Reshaping a nanobody against a ferredoxin subunit

The starting design is a 120-residue nanobody that sits against strands and loops of its target, the 3-phenylpropionate dioxygenase ferredoxin subunit from Thioalkalivibrio. Every structure and binding effect here is computed, not measured.

Target: MSDWVNVAPAGEIEPGKHQLVDVDDVPIAVFNIDGSYYAIEDLCSHEEYPIAEGEVKDNRITCPQHGAEFCLRTGAALTAPAYEPLTTFPVRIHEGVVQVRDDRWD

Starting binder, numbered sequentially rather than by an antibody scheme: QLQLVESGGGLVQPGGSLRLSCAASGFTVGDYDMAWVRQPHGKGLEYIATIYSEDGSAYYSDSVKGRFTISRDNAKNTLYLQMNSLKPEDTAMYYCARLDYTEYAVILYKGQGTQVTVSS

Binder Val106 pairs its backbone with target Tyr37 and nestles among that residue, Val91, Arg92 and Ile93. Nearby, binder Tyr104 covers target Thr88, Phe89 and Pro90, while binder Ala105 and Ile107 meet target Tyr38. From the binder's framework, Tyr47 reaches target Ala10, Tyr37 and Ile93. Each mutant carries swaps made in the working design, the best binder so far.

Problem: Do p.Gly30Ser and p.Leu108Met cost us anything in binding?

Solution: Yes, predicted binding falls. Binder Gly30 has no steady target contact, whereas Leu108 rests on target Gly35 and hydrogen-bonds through its backbone to target Ser36. The mutant cannot be placed reliably, so neither swap can be singled out.

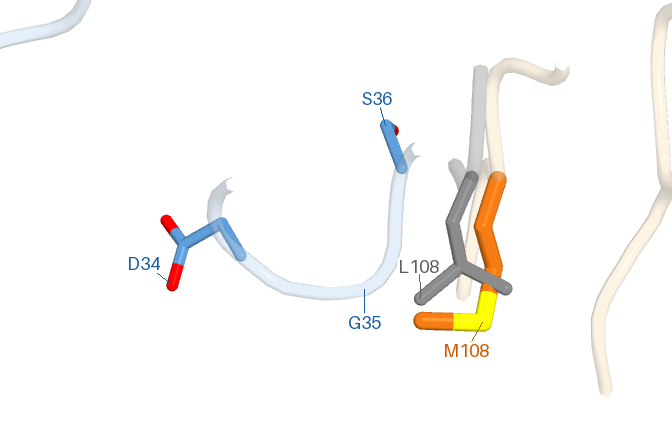
The p.Leu108Met swap, old side chain gray and new orange, with target Asp34, Gly35 and Ser36 in blue. Only one of the repeated predictions is pictured each time, with dashes for its possible hydrogen bonds; the text follows the consensus of the predictions, so the two can differ.

Problem: Would p.Val106Gln hurt the binder's grip?

Solution: Yes, it is predicted to weaken it. Valine's snug seat gives way to an uncertain binding position. A longer, polar side chain probably suits the largely hydrophobic patch around target Tyr37, Val91 and Ile93 poorly.

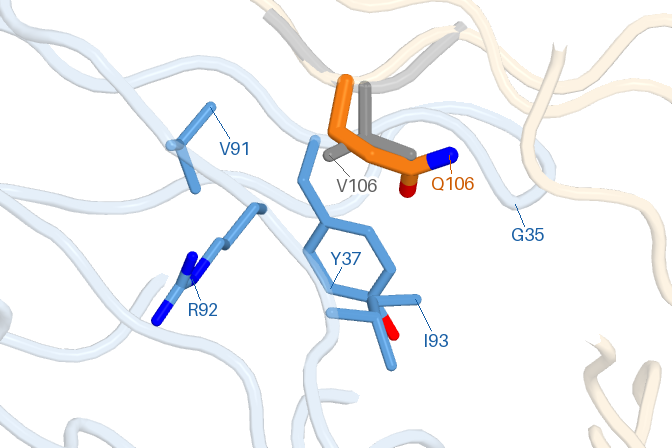
The p.Val106Gln swap with target Tyr37, Val91, Arg92 and Ile93.

Problem: After p.Tyr101His, how well does this binder bind?

Solution: Better than before, the prediction says. Histidine keeps tyrosine's contact with target Arg92 and adds a hydrogen bond to the backbone of target Ile93. Binder Tyr104 also settles against target Asp103, suggesting that the smaller ring helps the surrounding loop fit. This becomes the working design.

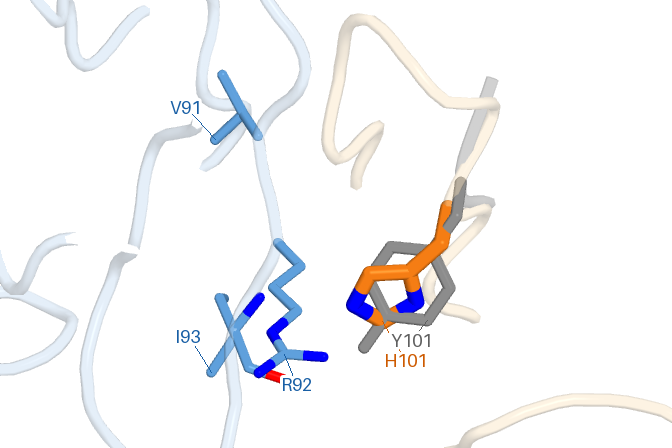
The p.Tyr101His swap with target Val91, Arg92 and Ile93.

Problem: Is this binder improved by p.Tyr59Leu and p.Tyr104Phe?

Solution: It appears not; predicted binding worsens sharply. Binder Tyr59 normally lies against target Glu95 and Gly96, and Tyr104 hydrogen-bonds to target Asp103. Phenylalanine lacks tyrosine's hydroxyl, which may matter, but two swaps and no dependable model of the complex leave the cause open.

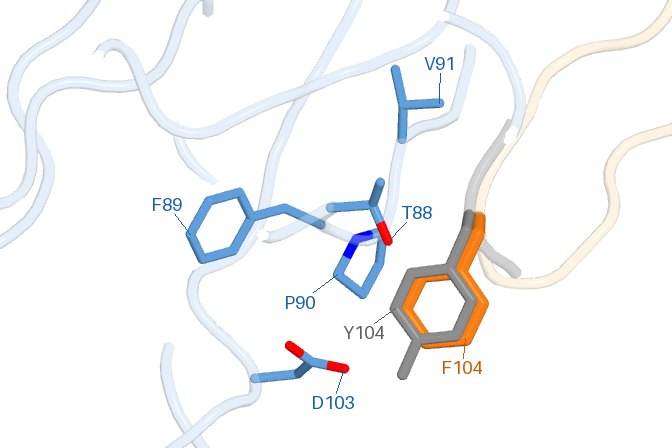
The p.Tyr104Phe swap with target Thr88, Phe89, Pro90 and Asp103.

Problem: What would you expect from p.His101Gln with p.Ile107Gln?

Solution: Expect roughly unchanged binding. Binder Gln101 keeps the bond to target Ile93 but leaves target Arg92, while binder Gln107 stays against target Tyr38 and adds a hydrogen bond to it. Binder Val106 loses touch with target Val91. Gains and losses may cancel, and the working design stands.

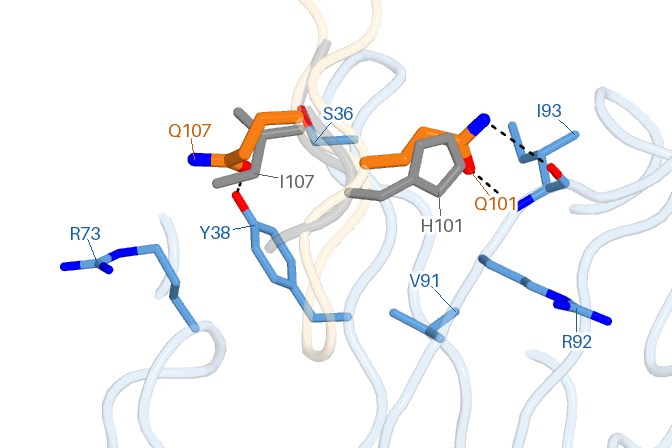
The p.Ile107Gln and p.His101Gln swaps with target Tyr38, Arg92 and Ile93.

Problem: Do p.Tyr52Glu and p.Ile107Leu cost us any binding?

Solution: No, they bring a large predicted gain. Binder Tyr52 only grazes target residues Ile93 to Gly96, whereas Glu52 hydrogen-bonds to the backbone of target Glu95. Binder Leu107 meets target Tyr38 as isoleucine did. A carboxylate accepts backbone hydrogen bonds well, but either swap could contribute. Both join the working design.

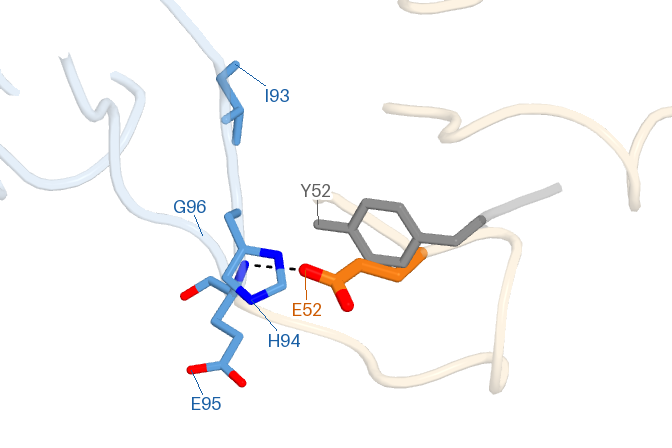
The p.Tyr52Glu swap with target Ile93, His94, Glu95 and Gly96.

Problem: Would going back with p.His101Tyr hurt the grip?

Solution: Yes, modelled binding weakens. Tyrosine here keeps both the contact with target Arg92 and the bond to target Ile93, so that bond alone cannot explain histidine's advantage. Binder Tyr104 no longer nestles against target Asp103, again suggesting an indirect effect on the loop.

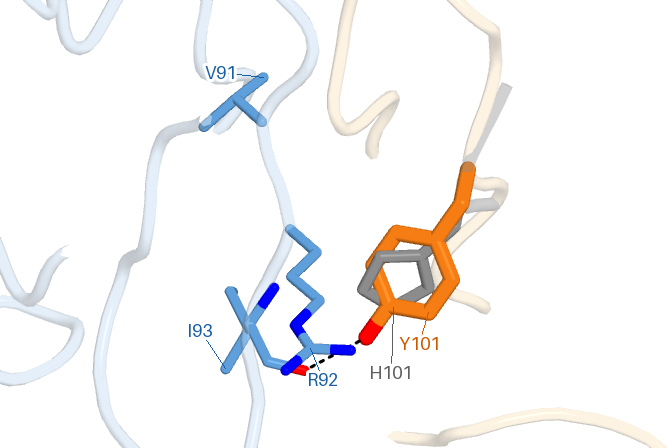
The p.His101Tyr swap with target Val91, Arg92 and Ile93.

Problem: After p.Thr50His and p.Val106Trp, how well does the mutant bind?

Solution: Far less well, by prediction, and no trustworthy placement emerges. Binder Thr50 merely brushes target Gly96, but Val106 is closely surrounded. Tryptophan may overfill that space, although the histidine could also be responsible.

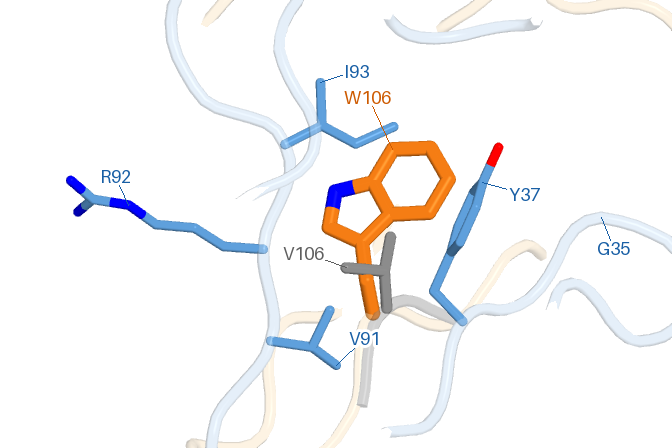
The p.Val106Trp swap with target Tyr37, Val91, Arg92 and Ile93.

Problem: Is the binder improved by p.Tyr59Arg and p.His101Tyr?

Solution: Apparently not; computed binding is much worse. Binder Arg59 stays against target Glu95 and Gly96 and adds a salt bridge to the glutamate. Binder Tyr101 adds contact with target Ile93, while binder Tyr104 loses its close fit against target Asp103. The swap at 101 is unfavorable alone, but these contacts do not explain so large a drop.

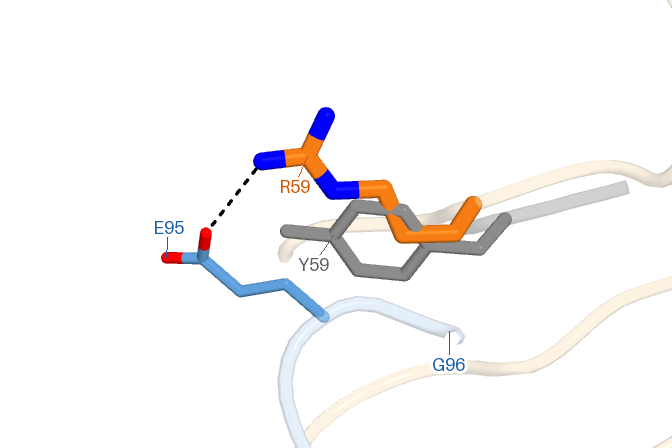
The p.Tyr59Arg swap with target Glu95 and Gly96.

Problem: What would you expect if p.Thr50Leu and p.Leu107Trp were applied?

Solution: Expect weaker binding. Binder position 50 remains marginal, skimming target Ile93 instead of Gly96. At 107, leucine's firm contact with target Tyr38 becomes a glancing one with target Ser36, Tyr38 and Arg73. Tryptophan may be too bulky to settle there.

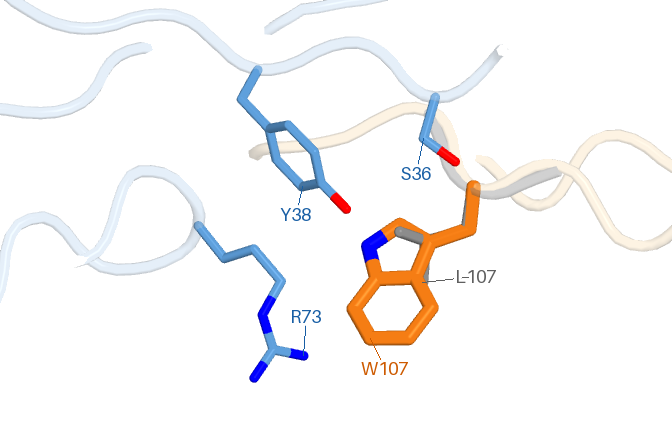
The p.Leu107Trp swap with target Ser36, Tyr38 and Arg73.

Problem: Does p.Ala105Gly cost us anything?

Solution: Yes, some predicted binding is lost. Alanine rests on target Tyr38, which glycine hardly reaches. Binder Tyr104 also shifts from target Thr88, Phe89 and Pro90 to target Arg73 and Thr74. Alanine's methyl group probably both fills space and steadies the loop.

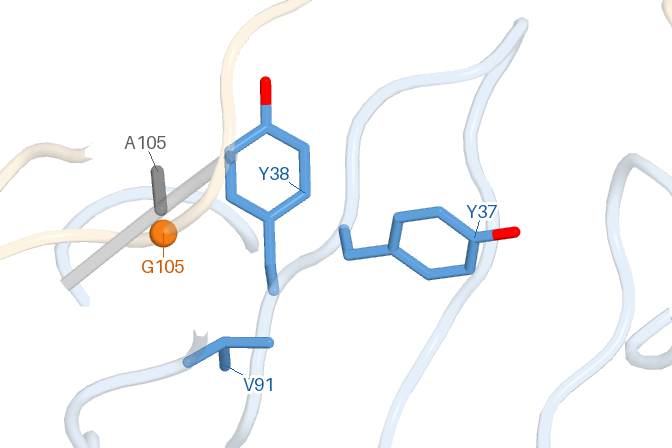
The p.Ala105Gly swap with target Tyr37, Tyr38 and Val91.

Problem: Would p.His101Gln with p.Leu108Ala hurt the binder's grip?

Solution: Yes, severely, according to the prediction. Binder Gln101 still touches target Arg92 but bonds to the backbone of target Val91 instead of Ile93. Binder Ala108 keeps the backbone bond to target Ser36 but no longer covers target Gly35, and binder Tyr104 fits less closely against target Asp103. Glutamine was tolerated in an earlier pairing, which casts suspicion on alanine without isolating it.

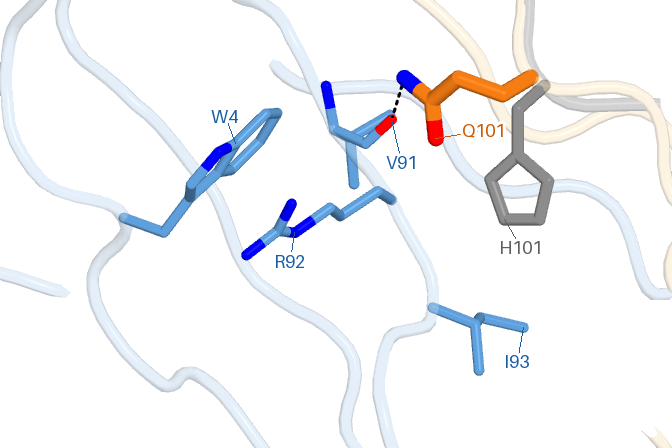
The p.His101Gln swap with target Trp4, Val91, Arg92 and Ile93.

Problem: After p.Tyr59Lys and p.Leu108Tyr, how well does this binder bind?

Solution: It is predicted to bind far less well. The original side chains lie against target Gly96 and Gly35 respectively, where a flexible charge and a broad ring may fit poorly. The mutant's position is too uncertain to check either idea.

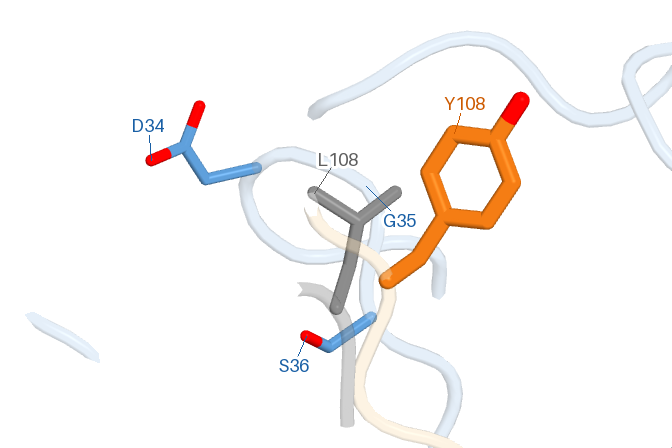
The p.Leu108Tyr swap with target Asp34, Gly35 and Ser36.

Problem: Is this binder improved by p.Glu103Phe and p.Leu107Tyr?

Solution: It seems not; modelled binding declines. Replacing binder Glu103 removes a negative charge near target Asp103, but its backbone pairing with target Val91 goes too, and phenylalanine makes only faint contact. Binder Tyr107 still meets target Tyr38, while binder Leu45 leaves target Asp34. The losses may outweigh any relief from repulsion.

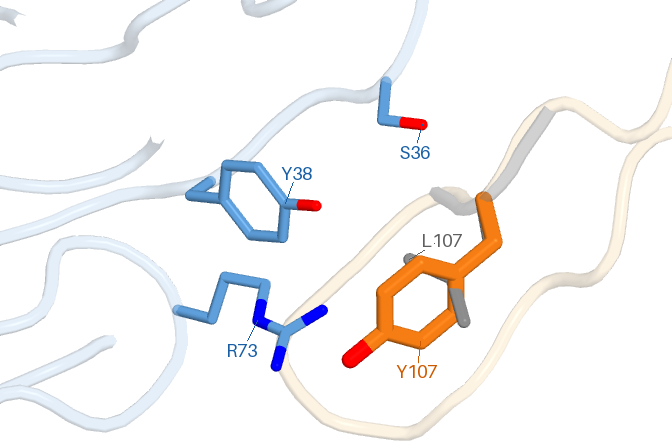
The p.Leu107Tyr swap with target Ser36, Tyr38 and Arg73.

Problem: What would you expect from p.Val106Met with p.Leu107Trp?

Solution: Expect much weaker binding. Binder Met106 keeps valine's partners, but Trp107 trades target Tyr38 for Arg73, and binder Tyr104 comes off target Thr88, Phe89 and Pro90. The combined bulk plausibly displaces the loop.

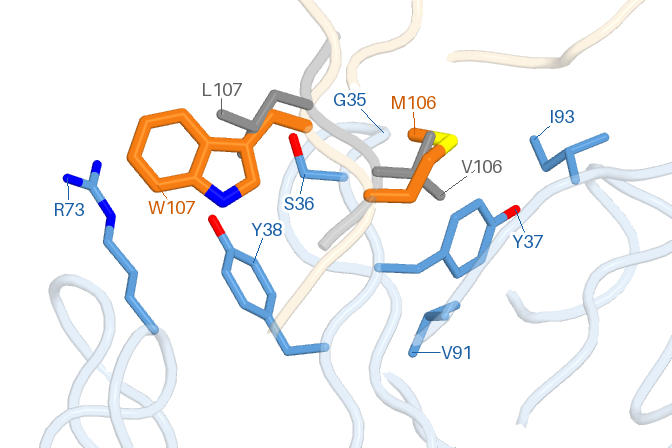
The p.Val106Met and p.Leu107Trp swaps with target Tyr37, Tyr38, Arg73, Val91 and Ile93.

Problem: Do p.Tyr104Leu and p.Leu107Asn cost us any binding?

Solution: Yes, the computed loss is large. Binder Leu104 loses tyrosine's bond to target Asp103 and only skims the surface, while binder Asn107 scarcely meets target Ser36 and Tyr38. Both footholds loosen, so both swaps may contribute.

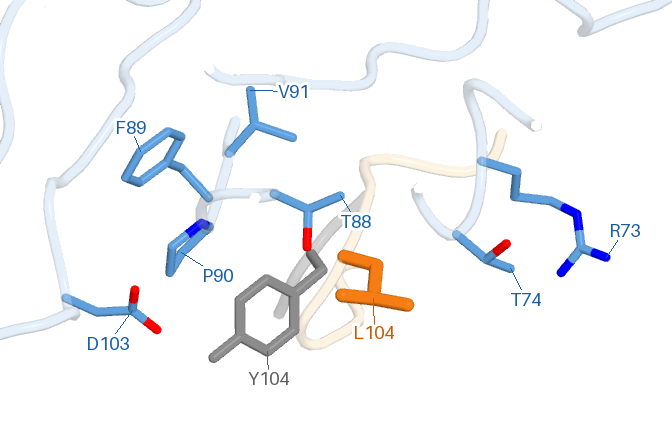
The p.Tyr104Leu swap with target Thr88, Phe89, Pro90 and Asp103.

Problem: Would p.Glu52His with p.Leu108Met hurt the grip?

Solution: Yes, binding is expected to weaken. Binder His52 loses the bond to the backbone of target Glu95 and finds no lasting replacement, whereas Met108 preserves leucine's contacts. That points toward position 52, although methionine also appeared in an earlier unfavorable pair.

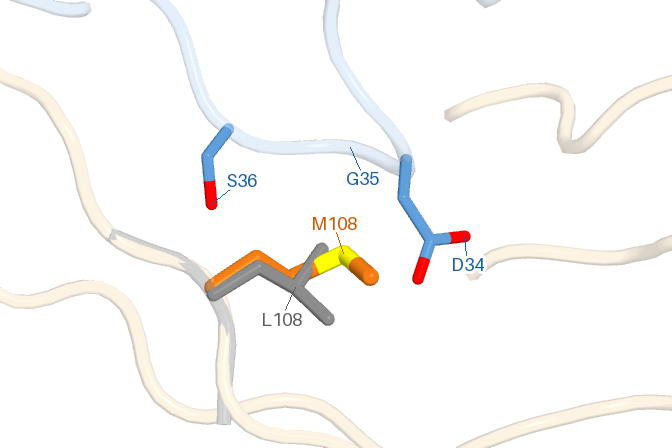
The p.Leu108Met swap with target Asp34, Gly35 and Ser36.

The best design overall carries p.Tyr52Glu, p.Tyr101His and p.Ile107Leu. It is predicted to bind far better than the start, with a confidently modelled interface.

Final binder: QLQLVESGGGLVQPGGSLRLSCAASGFTVGDYDMAWVRQPHGKGLEYIATIESEDGSAYYSDSVKGRFTISRDNAKNTLYLQMNSLKPEDTAMYYCARLDHTEYAVLLYKGQGTQVTVSS

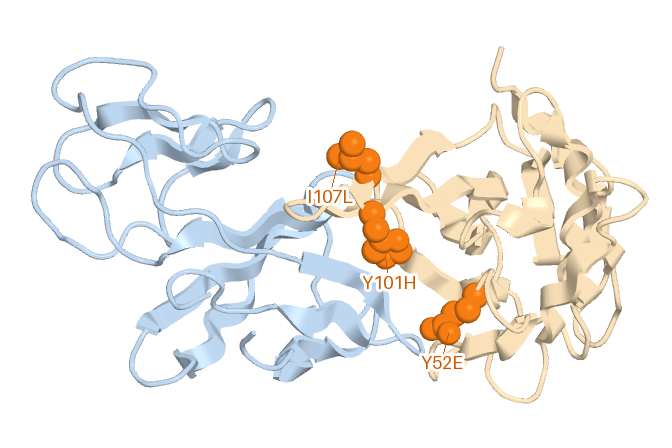
The whole final complex, target pale blue and binder pale orange, with side chains that differ from the start as orange spheres.

For this target, the predictions favor a closely fitted binder loop from 101 to 108. At its center, they favor compact, hydrophobic Val106 paired with target Tyr37, flanked by Ala105 and a medium-sized residue such as Leu107 against target Tyr38. Binder Tyr104 supplies a ring for target Thr88 to Pro90 and a hydrogen bond for target Asp103. Histidine is preferred over tyrosine at 101, beside target Arg92, and leucine is favored at 108, over target Gly35.

Outside that loop, the favored design has Glu52 bonding to the backbone of target Glu95, with binder Tyr59 alongside. Binder Tyr47 makes broad contact but was never varied.

The predictions disfavor glycine at 105, glutamine at 106, and pairs of swaps that enlarge 106, put an aromatic ring at 107, or replace Tyr59, Tyr104 or Leu108. They favor keeping the loop's fit and backbone bonds over simply adding a salt bridge or removing a like charge.